Reshaping a minibinder against 3-keto-steroid reductase

A leucine on one strand of 3-keto-steroid reductase sits at the center of this site, offering a binder both a greasy side chain to cover and a backbone to pair with.

The target sequence is: MEKVILVTGANSGIGLALCERLLYEDSQLQLCLACRNMQRAEAARSALLTSHPDAQIDLLHLDVGSVRSVLHAAHKVKARYNRLDYLYLNAGIMPNPQIDIKAFFKGLFSR

The starting minibinder, 70 residues long, is: QKLVFILGGLRVIAERLSKDTLRVRFYPDEDIRDLKVVIVAPNDGEVKEVEIDIDDLEPGEVEEVEIDLN

All structures here are predicted, and every effect on binding is a computed judgment of the modelled interface, not a measurement.

That leucine is target Leu89. The binder's fourth strand hydrogen-bonds along it, while the first strand lies against target Val70, Leu71 and Val77 on a helix. Each trial makes replacements in the best binder so far, called the template.

Trial 1. What comes of changing glutamine 1 to serine, arginine 11 to leucine and threonine 21 to isoleucine?

Result: The set is favored by the calculation and becomes the template. On the second strand, Arg11 has no lasting partner, whereas Leu11 rests against target Phe104 and Phe105. The binder shifts, bringing its Val4 onto target Pro97 and Ile99. Ser1 only grazes the target and Ile21 stays clear, so covering the aromatic rings is the likeliest benefit, though no replacement is tested alone.

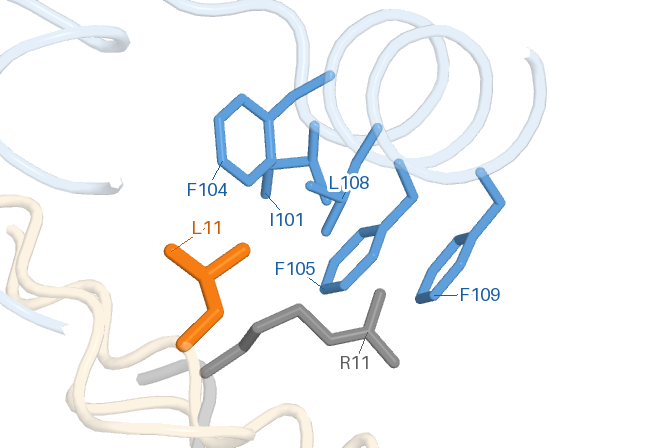
Arginine 11 to leucine near target Phe104 and Phe105, with the old side chain gray, the new one orange and target residues blue. Each close-up shows one of several predicted models, with close polar atoms joined by dashes; some don't hold up in repeat predictions, and the text doesn't count them.

Trial 2. How about leucine 3 to phenylalanine, leucine 35 to alanine and glutamate 51 to arginine?

Result: This is strongly disfavored, and the binder can no longer be placed reliably. In the template, Leu3 meets target Leu89 and Met94, Leu35 covers target Leu84 and Tyr86, and Glu51 skims that tyrosine. Crowding at position 3 or a hollow at 35 could be responsible.

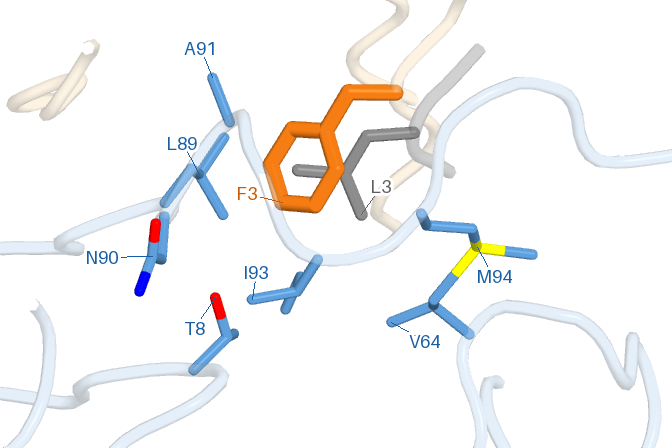
Leucine 3 to phenylalanine near target Val64, Leu89 and Met94.

Trial 3. What does isoleucine 6 to tyrosine do alone?

Result: The calculation is essentially indifferent, so the template stays. The first-strand ring keeps isoleucine's contacts with target Val70, Ala74 and Phe104 and reaches Leu108. Gains and losses elsewhere may cancel, with binder Leu7 finding new partners while Tyr27 leaves target Ile101.

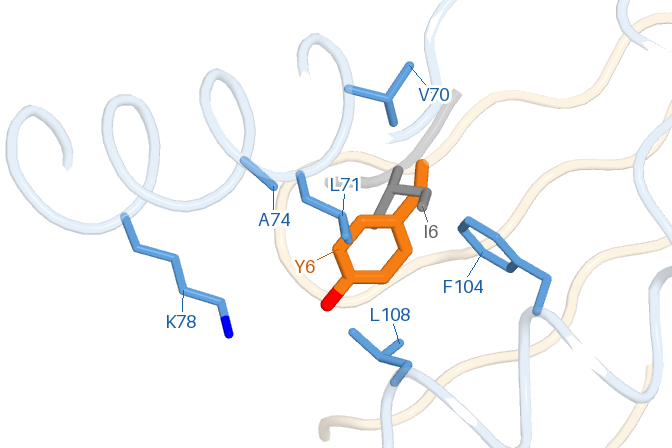
Isoleucine 6 to tyrosine among target Val70, Ala74, Phe104 and Leu108.

Trial 4. What follows from leucine 7 to tyrosine, leucine 11 to phenylalanine and valine 37 to serine?

Result: They are expected to hurt badly and are dropped. No dependable complex emerges. Template Leu7 sits against target Val77 and Leu84, and Leu11 against the phenylalanine pair, where rings may not fit. Serine would also put a polar group where Val37 covers target Leu87 and Leu89.

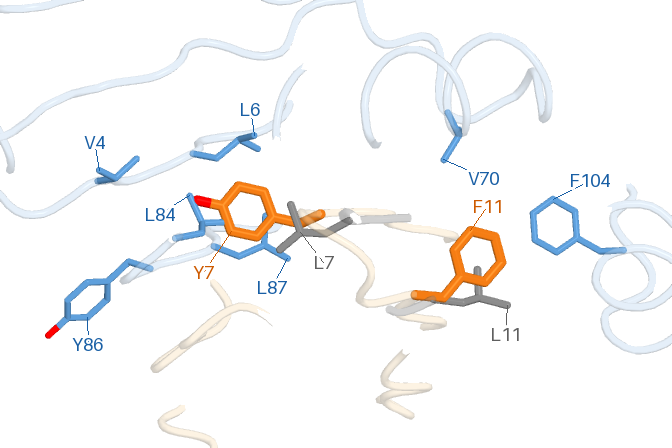
Leucine 7 to tyrosine and leucine 11 to phenylalanine, overlaid on the earlier pose, near target Leu84, Leu87 and Phe104.

Trial 5. How do phenylalanine 5 to isoleucine, isoleucine 6 to tyrosine and alanine 14 to valine fare?

Result: The calculation strongly favors them, and all three enter the template. Phe5 spreads across target Leu6, Thr8, Leu62, Leu87 and Leu89, while the smaller Ile5 settles on Val64 and Leu89. Tyr6 spans target Leu71, Ala74 and Phe104, and Val14 presses on target Met94, which alanine hardly reaches. Since Tyr6 alone is neutral, the gain probably involves the other replacements or their combination.

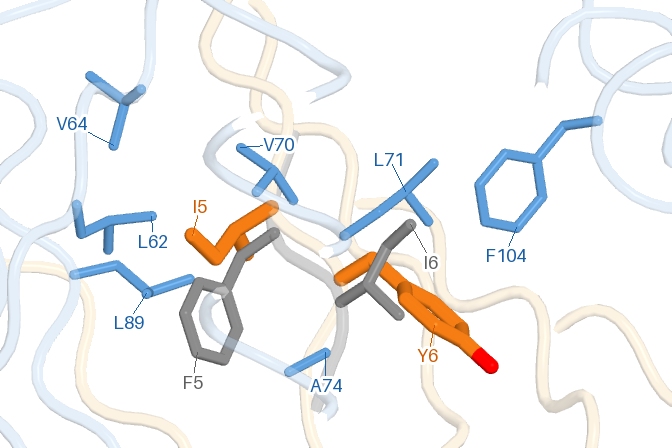
Phenylalanine 5 to isoleucine and isoleucine 6 to tyrosine near target Val64, Leu71, Leu89 and Phe104.

Trial 6. What about serine 1 to aspartate, tyrosine 6 to serine and leucine 7 to methionine?

Result: The set is disfavored and left behind. Asp1 lies against target Met94, and Met7 reaches more of the target than leucine does. Ser6, however, only brushes target Val70, Ala74 and Phe104, so losing the ring may outweigh those additions.

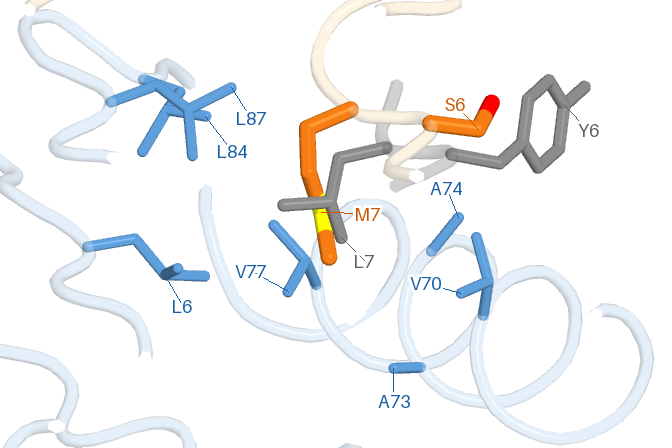
Leucine 7 to methionine and tyrosine 6 to serine near target Val70, Ala74 and Val77.

Trial 7. Does lysine 2 to glutamate matter?

Result: Predicted binding is about unchanged, and lysine stays. Lys2 makes a backbone hydrogen bond to target Asn96, and Glu2 makes one to Pro95 instead. A main-chain link may explain why reversing the charge is tolerated.

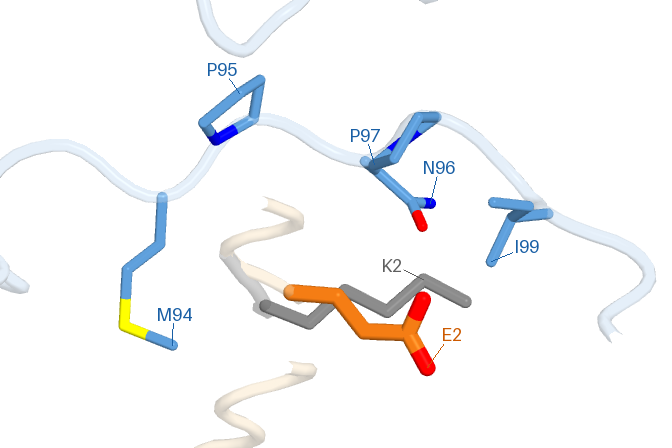
Lysine 2 to glutamate beside target Pro95 and Asn96.

Trial 8. What happens with tyrosine 6 to isoleucine, leucine 7 to methionine and leucine 11 to arginine?

Result: This is expected to hurt greatly, and the template holds. Ile6 and Met7 still find hydrophobic partners, but position 6 leaves target Phe104, and Arg11 gives up leucine's contacts with target Ile99, Phe104 and Phe105. Binder Ile13 and Tyr27 also lose target Ile101, suggesting that this whole helical patch comes uncovered.

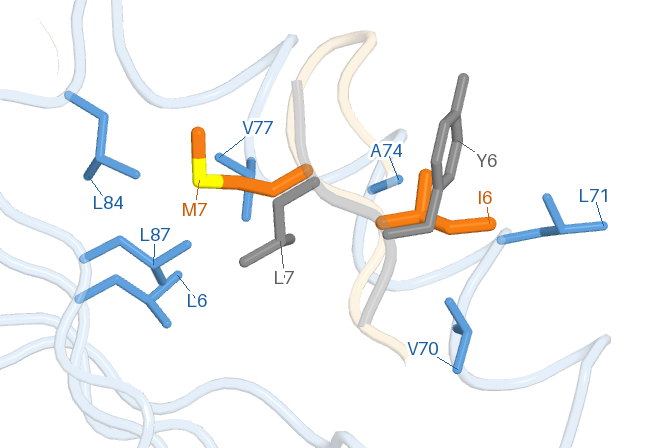
Leucine 7 to methionine and tyrosine 6 to isoleucine near target Leu71, Ala74 and Val77.

Trial 9. What is the effect of glutamate 30 to tyrosine?

Result: The calculation disfavors it, so glutamate remains. From a binder loop, Glu30 forms a salt bridge with target Lys78, while uncharged tyrosine finds no stable partner. The missing charge pair is the natural explanation.

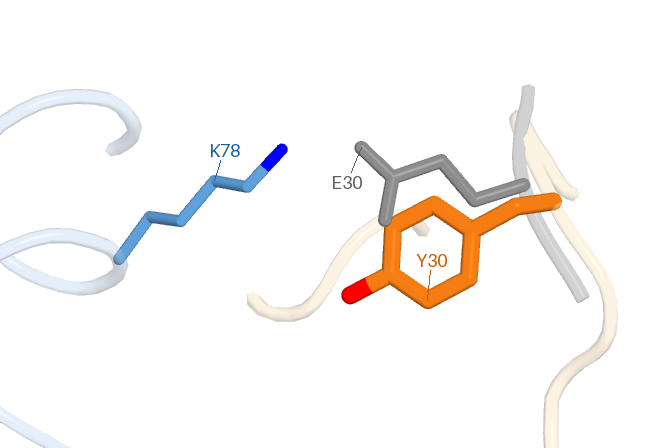
Glutamate 30 to tyrosine beside target Lys78.

Trial 10. How do lysine 2 to valine, leucine 3 to tryptophan and isoleucine 13 to leucine compare?

Result: They are expected to hurt and are not kept. Trp3 adds target Leu89, Ala91 and Pro97 to leucine's partners, and position 13 stays on target Ile101. Val2 loses the backbone bond to target Asn96, perhaps because the bulky neighboring ring displaces the strand.

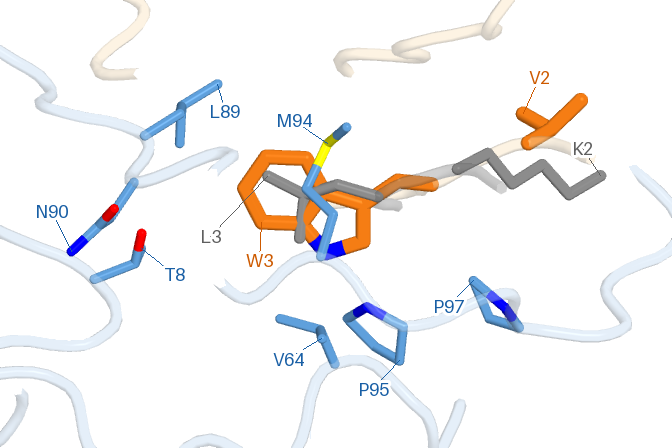
Leucine 3 to tryptophan and lysine 2 to valine near target Val64, Met94 and Pro97.

Trial 11. Where do isoleucine 5 to leucine, tyrosine 6 to arginine and isoleucine 39 to methionine lead?

Result: The set is heavily disfavored and discarded. Leu5 trades target Val64 and Leu89 for Leu62, while position 39 keeps Leu89. Arg6 merely skims the target helix around Ala74, and binder Val4 and Leu7 lose contacts too. A charge probably suits this nonpolar surface poorly, though the other replacements may contribute.

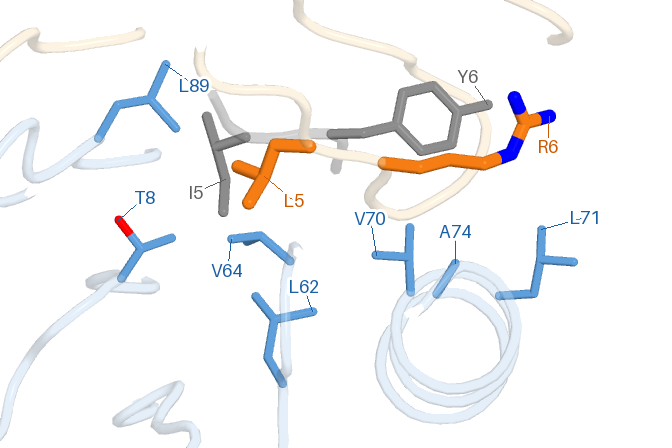
Isoleucine 5 to leucine and tyrosine 6 to arginine near target Leu62, Leu71 and Ala74.

Trial 12. What does changing valine 14 to alanine do?

Result: The reversal is expected to hurt, so valine stays. Val14 leans on target Met94, while alanine has no consistent contact. This isolates a contribution from valine, plausibly the extra reach of its branched side chain.

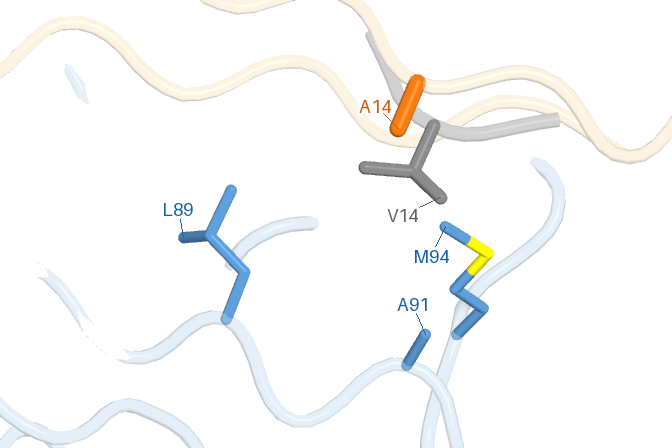
Valine 14 to alanine near target Leu89, Ala91 and Met94.

Trial 13. How does leucine 7 to methionine fare alone?

Result: It is favored by the calculation and joins the template. Met7 keeps target Leu6, Ala74 and Val77 and adds Ala73 and Leu87. Its long, flexible chain seems to fit better between helix and strand. The losses in trials 6 and 8 therefore probably arise from the accompanying replacements.

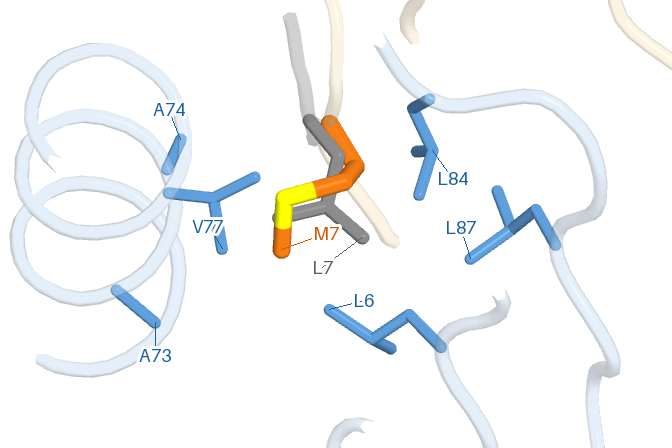
Leucine 7 to methionine among target Leu6, Ala73, Val77 and Leu87.

Trial 14. What about leucine 3 to aspartate, isoleucine 5 to valine and arginine 16 to histidine?

Result: The calculation strongly disfavors the set, leaving the template intact. Asp3 keeps target Met94 but loses Val64, and Val5 keeps target Leu89 but loses Leu62 and Val70. Arg16 lies on target Met94, whereas histidine just grazes Ala91. Shorter side chains and a charge in greasy surroundings may both cost.

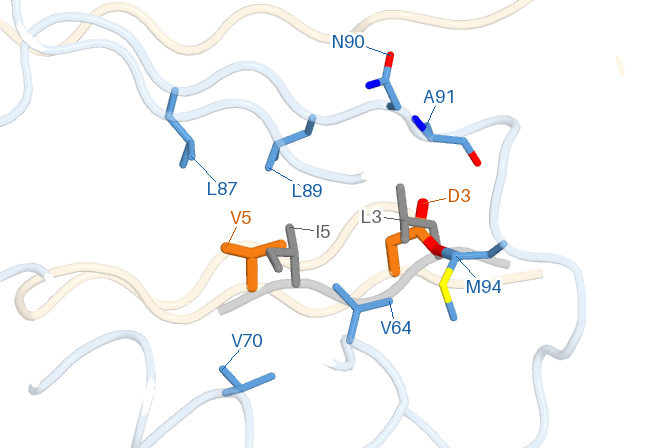
Isoleucine 5 to valine and leucine 3 to aspartate near target Val64, Leu89 and Met94.

Trial 15. What comes of lysine 2 to isoleucine, leucine 3 to tyrosine and glutamate 30 to valine?

Result: They are expected to hurt substantially and are set aside. Tyr3 gains a hydrogen bond to target Thr8 and broader packing. That apparently cannot offset losing both Lys2's backbone bond to target Asn96 and Glu30's bridge to target Lys78.

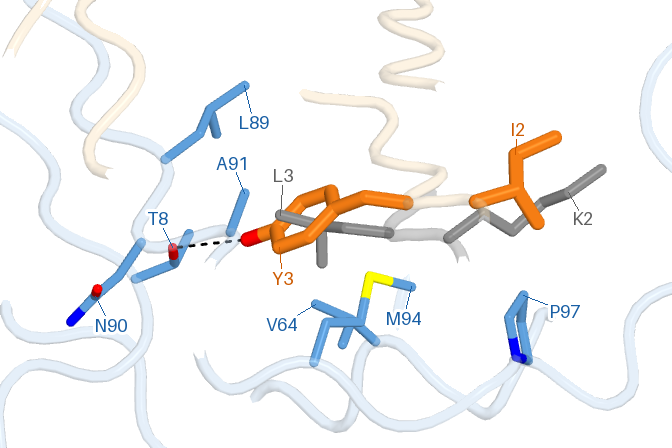
Leucine 3 to tyrosine and lysine 2 to isoleucine near target Thr8, Met94 and Pro97.

Trial 16. How about lysine 2 to phenylalanine, tyrosine 6 to isoleucine and glutamate 30 to leucine?

Result: This is strongly disfavored and not adopted. The same polar links disappear and the binder shifts, with Phe2 on target Ala91 and Met94. Position 6 moves from the target's helices to its Leu84 and Leu87, and binder Leu3 loses its partners. The rearrangement makes individual effects hard to separate.

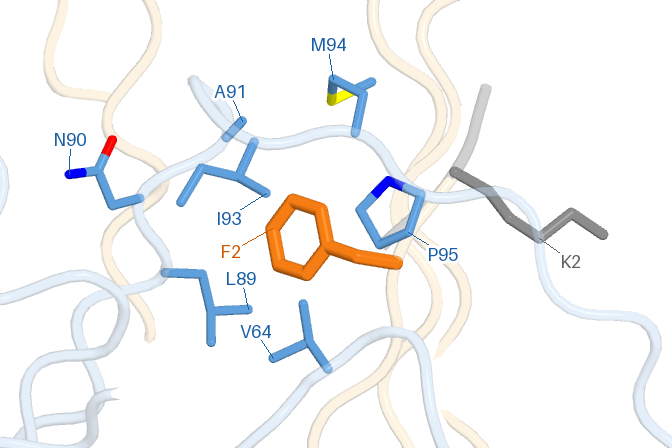
Lysine 2 to phenylalanine near target Ala91 and Met94, with the old binder overlaid on the new pose.

Trial 17. What follows from leucine 11 to lysine, glutamate 30 to methionine and isoleucine 39 to leucine?

Result: The set is expected to hurt severely, and the template stands. The variant has no trustworthy placement, so only the old contacts offer clues. Lysine would bring charge to target Ile101, Phe104 and Phe105, methionine cannot form the salt bridge, and leucine might alter the fit on target Leu89.

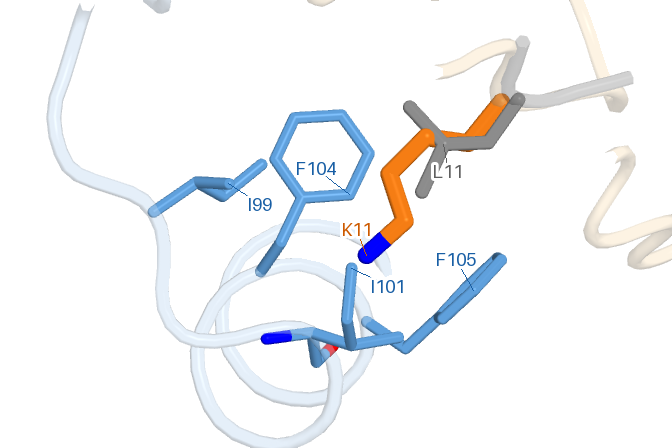
Leucine 11 to lysine, overlaid on the earlier pose, near target Ile101, Phe104 and Phe105.

The best design comes from trial 13 and is strongly favored over the start, with a confidently predicted interface. It carries Ser1, Ile5, Tyr6, Met7, Leu11, Val14 and Ile21.

Its sequence is: SKLVIYMGGLLVIVERLSKDILRVRFYPDEDIRDLKVVIVAPNDGEVKEVEIDIDDLEPGEVEEVEIDLN

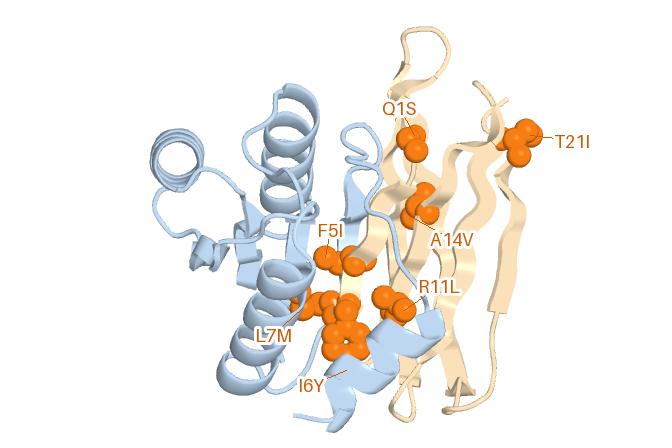
The final complex, with the target pale blue, the binder pale orange and side chains that differ from the start as orange spheres.

The predictions favor a binder that pairs its fourth strand with the target backbone around Leu87 and Leu89, then covers the nearby hydrophobic surface. Single replacements support flexible methionine at binder position 7, valine at 14 against target Met94, and glutamate at 30 opposite target Lys78. Grouped replacements suggest, less firmly, leucine at 11 on the target's phenylalanines, medium aliphatic side chains at 3 and 5, tyrosine or isoleucine at 6, and a residue at 2 that preserves a backbone hydrogen bond.

The calculations disfavor sets that put charge at 3, 6 or 11, place aromatic rings at 3, or swap the polar residues at 2 and 30 for greasy ones. Added bulk appears useful only where it fits without disturbing those polar links.